Swaps in an antibody Fv against a ketoreductase domain-containing protein

The target was a ketoreductase (KR) domain-containing protein from Actinomycetes, possibly a single domain of it: MKHTIVMTGASRGIGNIAAVRMLRDTEDMHLVVTTRNRGDDLVAQLVRDSGNRQVSWVDAELSSLSSIRSAAAEIAHRLDSGLLPR

The starting Fv, numbered sequentially along each chain, was: VH: QVQLKESGPDLVQPSQTLSLTCTVSGFSLTRYAVHWVRQPPGKGLEWVGTLDYNGDKDYNSALKSRLSISRDTSKNQVFLKLSSLETEDTAMYYCTRGLGARGRYYAMGYWGQGTSVTVSS VL: DIQMTQTTSSLSASLGDRVTFSCRASQDIVYFLNWYQQKPDGTVKLLIFYADILQSGVPSRFSGSGSGTDYSLTIANLEQEDFATYFCQQYDGYLRTFGSGTKLEIK

Modelled complex:
């Protein structure tokens, strides 16, 4: 049974290491990482380092409540449309 | 029903500016990316540019010095302007909608019928 | 920029055949690869995104595969409506590049 996990702080440092390890250890999840702006390079790095392609990104500026609400609405839309597992 | 319809002049002269409009329905421009793609006669598809849900833009590097993409979200319209036209700009022009706004969801899931543009003196 | 190569410009096949289209990127594109079908009347439709995910409404006889720089589209049990031109398109980063296309013609 697959689940979606949303993770903040995955773009560098210990968060990035943790994201890679989660992706290596789990085949039954899709990881959505938050990042500011264009996260395709982050997703590509996570896929290369983990061997798990079940990862995507959403644009979120964590100091902004309106940005966080927009990111949540986008994730909800992806869940409702079947682009992400529920 | 998601729909995209391109409109604009079918004949323009070299050195002029091409102005095309993509009128959309069935979705919000604030939730989906819209792409412009063109196809010269007898040739393949060429990506022109993308307008993202938040207003960010990405342009084909060969065109970016002459290219402007914009929108009016209240009128459900996306605009393409291509200046300093050359005969090589003759093509069918399509607007397309992504499956979503970001990442792997930029795949062009919905296509307009296209509008033919000829650049000739 | 990333170059996308479809070396075969046309293929001939018969109804019921299985065909495979190839697409090569100039660098690793990490599954950021889409496939499109263009009918002779110019209409374009998305078939496959993220290398192997079927778009809604696309028949299961279509499949995608590949990794790294090498990707493929396969159509099993060709039907009349499948005779069209097929484009791959990379999508790594914020640039989009199409291959030159492979036309599938009836034998």
């Amino acid at each position: 049974m697959k689940h979606t996990i949303v993770m903040t702080g995955a773009s560098r440092g210990i968060g990035n290491i943790a994201a890679v390890r989660m992706l290596r250890d789990t085949e039954d999840m899709h990881l959505v990482v938050t990042t500011r702006n264009r996260g395709d390079d982050l997703v590509a790095q996570l896929v290369r380092d983990s061997g798990n392609r079940q990862v995507s990104w959403v644009d979120a500026e964590l100091s902004s409540l309106s940005s966080i609400r927009s990111a949540a609405a986008e994730i909800a839309h992806r869940l409702d449309s079947g682009l992400l597992p529920r | 029903q998601v729909q995209l319809k391109e409109s604009g002049p079918d004949l323009v002269q070299p050195s002029q500016t091409l102005s095309l409009t993509c009128t959309v329905s069935g979705f919000s421009l604030t939730r989906y990316a819209v792409h412009w793609v063109r196809q010269p006669p007898g040739k393949g598809l060429e990506w022109v540019g993308t307008l993202d849900y938040n207003g960010d833009k990405d342009y084909n590097s060969a065109l970016k010095s002459r290219l402007s993409i914009s929108r009016d979200t209240s009128k459900n319209q996306v605009f393409l302007k291509l200046s300093s036209l050359e005969t090589e700009d003759t093509a069918m022009y399509y607007c397309t909608r992504g499956l979503g706004a970001r990442g792997r969801y930029y795949a062009m899931g919905y296509w307009g019928q296209g509008t033919s543009v000829t650049v000739s003196s | 920029d990333i170059q996308m190569t479809q070396t075969t410009s046309s293929l001939s096949a018969s109804l019921g055949d299985r065909v495979t289209f190839s697409c090569r990127a100039s660098q690793d594109i990490v599954y950021f690869l889409n496939w499109y079908q263009q009918k002779p009347d110019g209409t374009v439709k998305l078939l496959i995104f993220y290398a192997d995910i079927l778009q809604s409404g696309v028949p299961s006889r279509f499949s995608g595969s590949g990794s790294g720089t090498d990707y493929s589209l396969t159509i099993a049990n060709l039907e009349q409506e499948d005779f069209a031109t097929y484009f791959c398109q990379q999508y790594d980063g914020y640039l989009r590049t199409f291959g030159s296309g492979t036309k599938l013609e009836i034998k």

Every structure and effect described here came from a computational prediction, and none was confirmed by experiment.

Step 1. The first swap was light Y50V, in CDR-L2. Tyr50 packed against the target's loop residue Arg53 and made two hydrogen bonds with it, one from its own backbone and one from its side chain to the arginine's backbone. Predicted binding was sharply reduced. The complex could no longer be modelled with confidence, so there were no new contacts to read. Valine probably fell short of the surface that the ring had covered.

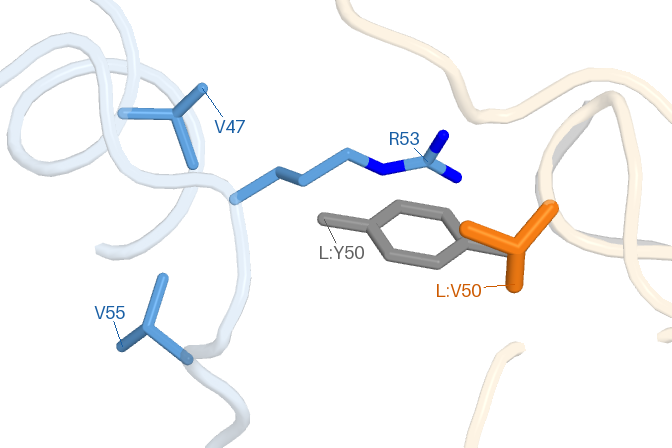
Light Y50V beside target Val47, Arg53 and Val55, with the old side chain in gray, the new one in orange and the target's residues in blue. Only one of the repeated predictions is pictured each time, with dashes for its possible hydrogen bonds; a bond that most other predictions lack is treated as absent in the text.

Step 2. Light Y50R replaced the same tyrosine, and its ring against target Arg53, with a long, positively charged side chain. This came out far behind the parent in the prediction, and no reliable binding mode emerged. Length evidently did not substitute for the ring, and placing one arginine beside another may have added repulsion.

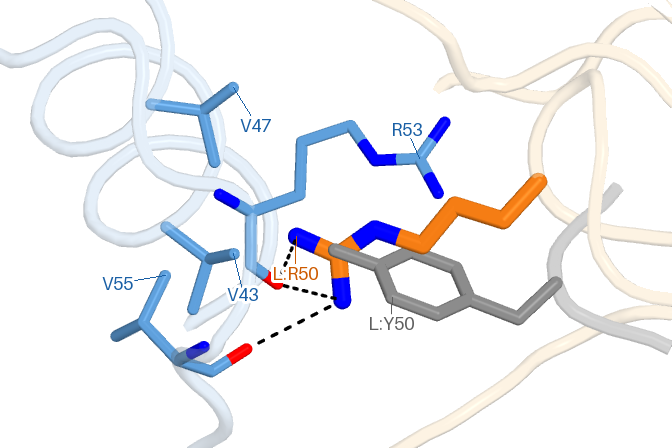
Light Y50R with target Val43, Val47, Arg53 and Val55.

Step 3. Light Y50W put a larger aromatic in place of the tyrosine that packed and hydrogen bonded with target Arg53. Predicted binding was essentially unchanged, and the parent was kept. Trp50 preserved the packing and the bond from its own backbone but lost the one to the arginine's backbone, while heavy Tyr53 gained packing on target Asp59. This suggested that an aromatic face, a good partner for arginine, mattered more than the hydroxyl.

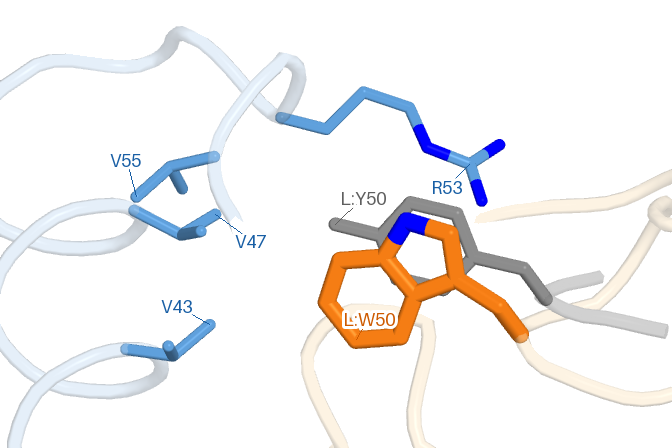
Light Y50W with target Val43, Val47, Arg53 and Val55.

Step 4. In CDR-L1, light V30K changed a valine that rested on Ala44 and Val47, along one face of a target helix. Predicted affinity decreased steeply, and the placement of the Fv became uncertain. A charged lysine was probably a poor match for that small nonpolar patch, particularly with the target's Arg48 next door.

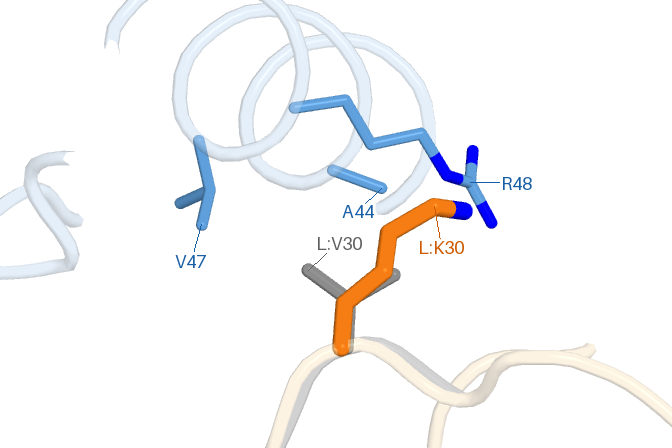
Light V30K with target Ala44, Val47 and Arg48.

Step 5. Light F32I, also in CDR-L1, exchanged the phenylalanine lying against Asp40 and Val43 of that target helix for a branched aliphatic residue. The swap was predicted to diminish binding greatly, and it gave no dependable model of the complex. Isoleucine is hydrophobic too, so the reach and flat shape of the phenyl ring were the likelier losses.

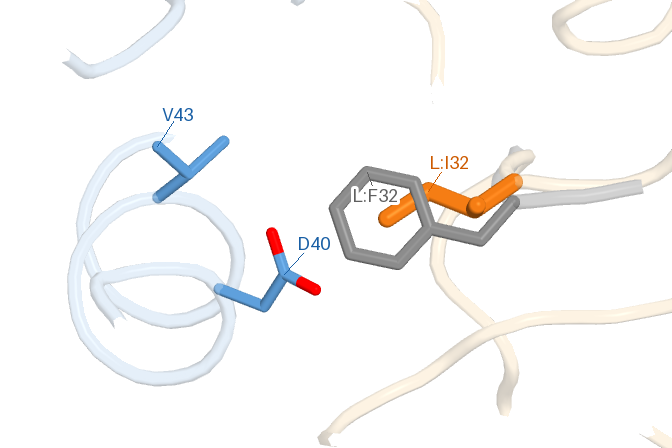
Light F32I with target Asp40 and Val43.

Step 6. Light V30W returned to the valine on target Ala44 and Val47, this time with a large ring system. It came out well behind in the prediction, without a trustworthy docked arrangement. Taken with the lysine, this pointed to a snug site with room for a compact side chain and little more.

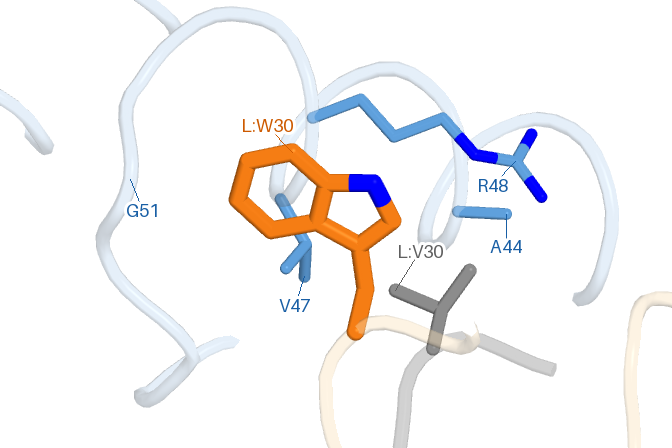
Light V30W with target Ala44, Val47, Arg48 and Gly51.

Step 7. Light D92L, in CDR-L3, replaced an aspartate that sat close to the target's Asp41. Predicted affinity increased, and this design became the parent. Leu92 only grazed target Asp40, Ala44 and Arg48, so the benefit probably came from separating two negative charges more than from new packing. Heavy Tyr53 also settled against target Asp59, but it had done so in step 3 without a net gain.

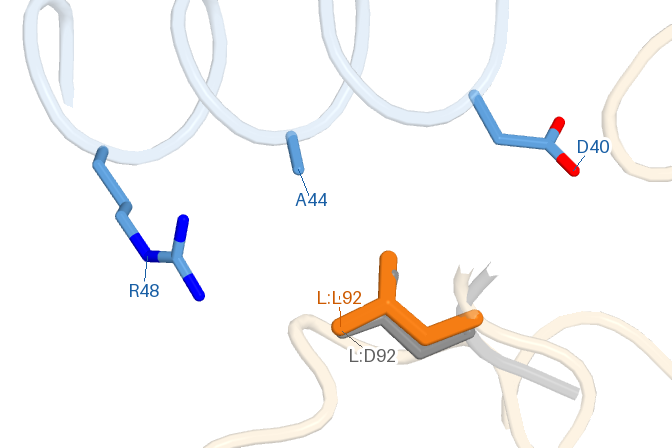
Light D92L with target Asp40, Ala44 and Arg48.

Step 8. Light Y31I altered the CDR-L1 tyrosine that packed on both the target's helical Val47 and its loop residue Arg53. Predicted binding was heavily reduced, and the model did not settle on a credible complex. Isoleucine offered nonpolar surface, but presumably could not span the two residues as the ring had.

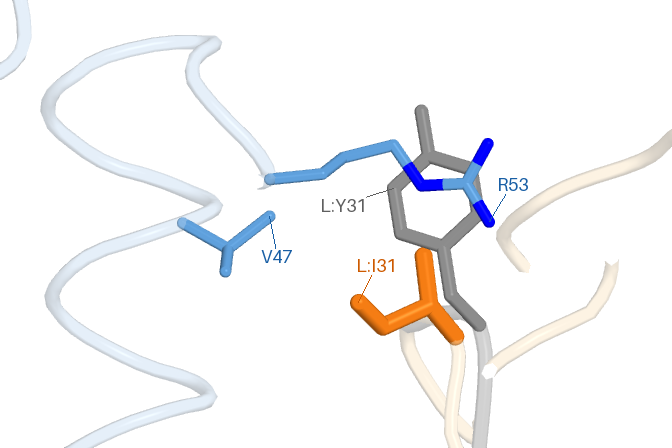
Light Y31I with target Val47 and Arg53.

Step 9. Light Y31Q tried a flexible, polar side chain at the same contact with target Val47 and Arg53. It fell far behind the parent in the prediction, and its orientation on the target was unresolved. With neither an aliphatic nor a polar replacement serving, the aromatic ring looked like the important feature.

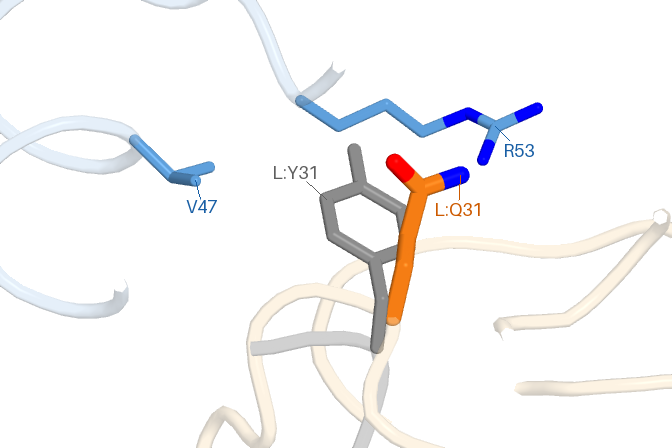
Light Y31Q with target Val47 and Arg53.

Step 10. Light Y50A cut the tyrosine packed on target Arg53 back to a methyl group. This was predicted to diminish binding severely, with no convincing complex to inspect. Of the replacements tried at this position, only tryptophan held up, which supported the need for an aromatic face against the arginine.

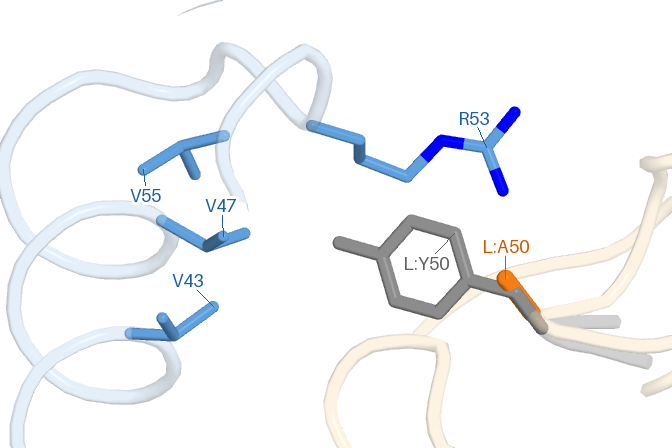
Light Y50A with target Val43, Val47, Arg53 and Val55.

Step 11. Heavy G103V added a side chain to a CDR-H3 glycine that had no consistent contact with the target. Predicted binding stayed about level, and the swap was not carried forward. Val103 brushed target Trp57, while light Tyr94 lost its packing on target Arg38. The position seemed to accept a valine without offering it much to hold.

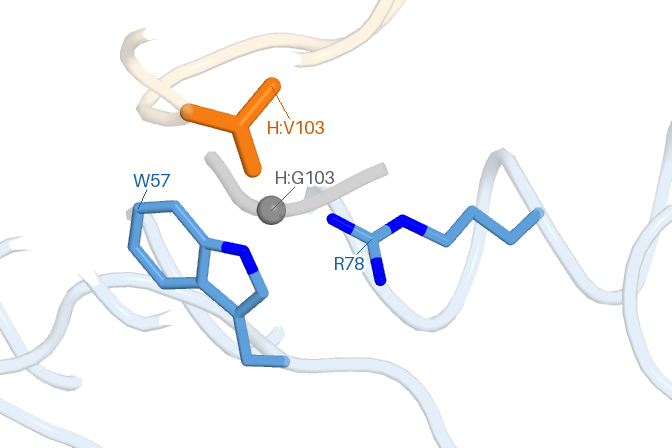
Heavy G103V with target Trp57 and Arg78.

Step 12. Light G93N changed a CDR-L3 glycine that lay in faint contact with the target's Asp40 and Asp41. The variant came out ahead in the prediction and became the parent, now carrying light D92L/G93N. Asn93 itself made only a glancing contact with Asp41, which did not explain the gain. In CDR-H3, the backbone of heavy Gly103 formed a hydrogen bond with target Trp57, and heavy Arg104 came close to the like charge of target Arg78. A small shift in how the Fv sat may have been responsible.

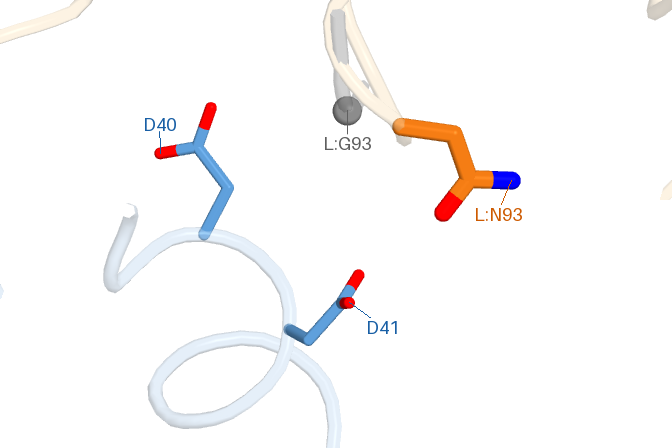
Light G93N with target Asp40 and Asp41.

Step 13. Light F32W enlarged the phenylalanine that in this parent packed on target Asp40, Val43 and Ala44. Predicted affinity decreased markedly, and no well-defined binding mode remained. The indole was probably too bulky for its place against the helix. As isoleucine had also been poorly tolerated, the site appeared to select for both the size and the shape of a phenyl ring.

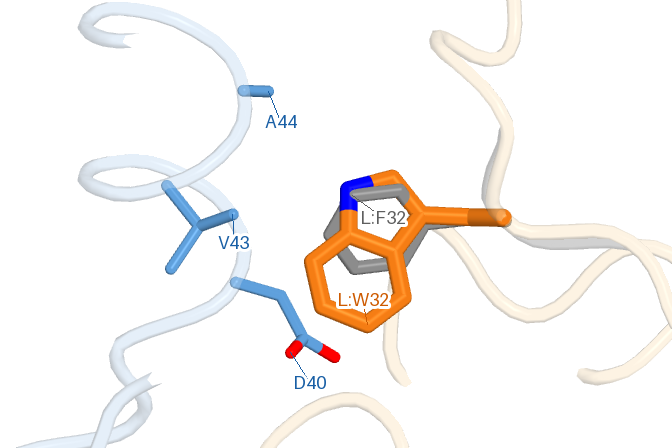
Light F32W with target Asp40, Val43 and Ala44.

Step 14. Heavy R104H replaced the CDR-H3 arginine that packed against the target's Arg78, positive charge beside positive charge. The swap was predicted to boost binding and was kept in the parent. His104 lay along a target strand, hydrogen bonding to the backbone of Val55 and packing on Ser56. Around it, the backbone of heavy Leu99 bonded to target His77, heavy Arg102 packed on target Trp57 and heavy Tyr105 packed on target Arg78, although the bond from heavy Gly103 to Trp57 was lost. A shorter, largely neutral side chain probably relieved the repulsion and let the loop seat more closely.

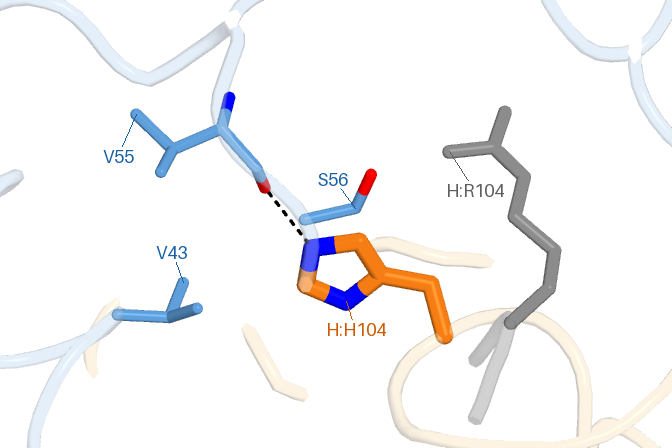
Heavy R104H with target Val43, Val55 and Ser56.

Step 15. Heavy Y105Q changed the neighbouring CDR-H3 tyrosine, which packed on target Ser56, Arg78 and Leu83. Predicted binding was greatly reduced, so the parent stood. Gln105 made only slight contact with target Trp57, and the loop's other contacts shifted. Heavy Arg102 gave up Trp57 for packing on target Ser70 and hydrogen bonds to the backbone of target Asp59, while the bonds from heavy Leu99 to target His77 and from heavy His104 to target Val55 disappeared. The ring had probably anchored the loop, and the new polar contacts did not make up for it.

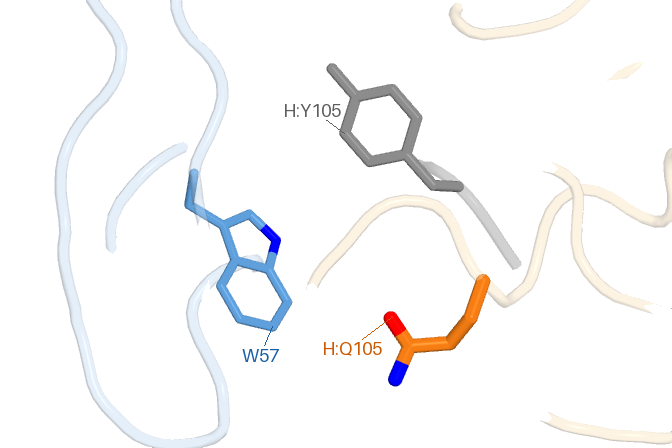
Heavy Y105Q with target Trp57.

The best design was the one from step 14, carrying light D92L/G93N and heavy R104H. It had a confidently modelled interface and came out far ahead of the starting Fv in the prediction: VH: QVQLKESGPDLVQPSQTLSLTCTVSGFSLTRYAVHWVRQPPGKGLEWVGTLDYNGDKDYNSALKSRLSISRDTSKNQVFLKLSSLETEDTAMYYCTRGLGARGHYYAMGYWGQGTSVTVSS VL: DIQMTQTTSSLSASLGDRVTFSCRASQDIVYFLNWYQQKPDGTVKLLIFYADILQSGVPSRFSGSGSGTDYSLTIANLEQEDFATYFCQQYLNYLRTFGSGTKLEIK

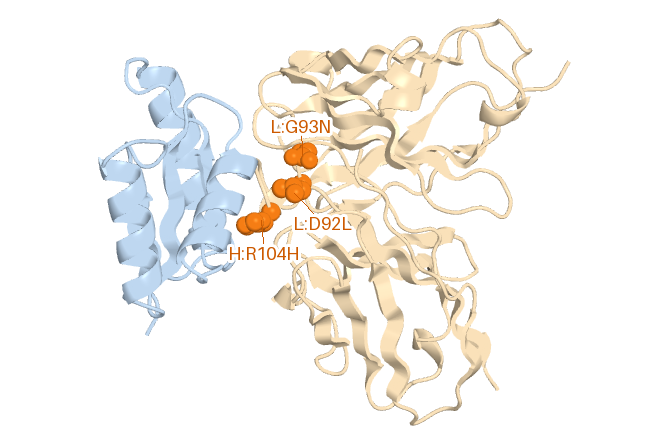
The whole final complex, with the target in pale blue, the binder in pale orange and the side chains that differ from the start as orange spheres.

Against this target, the predictions favored keeping a closely fitted, mostly aromatic core. On the light chain, that meant a compact Val30 on target Ala44 and Val47, Tyr31 across target Val47 and Arg53, Phe32 on target Asp40, Val43 and Ala44, and tyrosine or tryptophan at position 50 against target Arg53. On the heavy chain, it meant Tyr105 on target Ser56, Arg78 and Leu83. Salt bridges surrounded this core in the final model, joining light Asp28 to target Arg48, light Asp52 to target Arg53, heavy Asp58 to target Arg38 and heavy Arg102 to target Asp59, though none was tested by a swap.

The predicted gains came from outside that core. They favored an uncharged leucine at light 92 near target Asp41, a histidine at heavy 104 that could bond to the target's Val55 backbone, and, for less clear reasons, an asparagine at light 93. The predictions argued against placing like charges beside target Asp41 or Arg78, trading the core's rings for nonaromatic side chains, or adding bulk at light 30 or 32.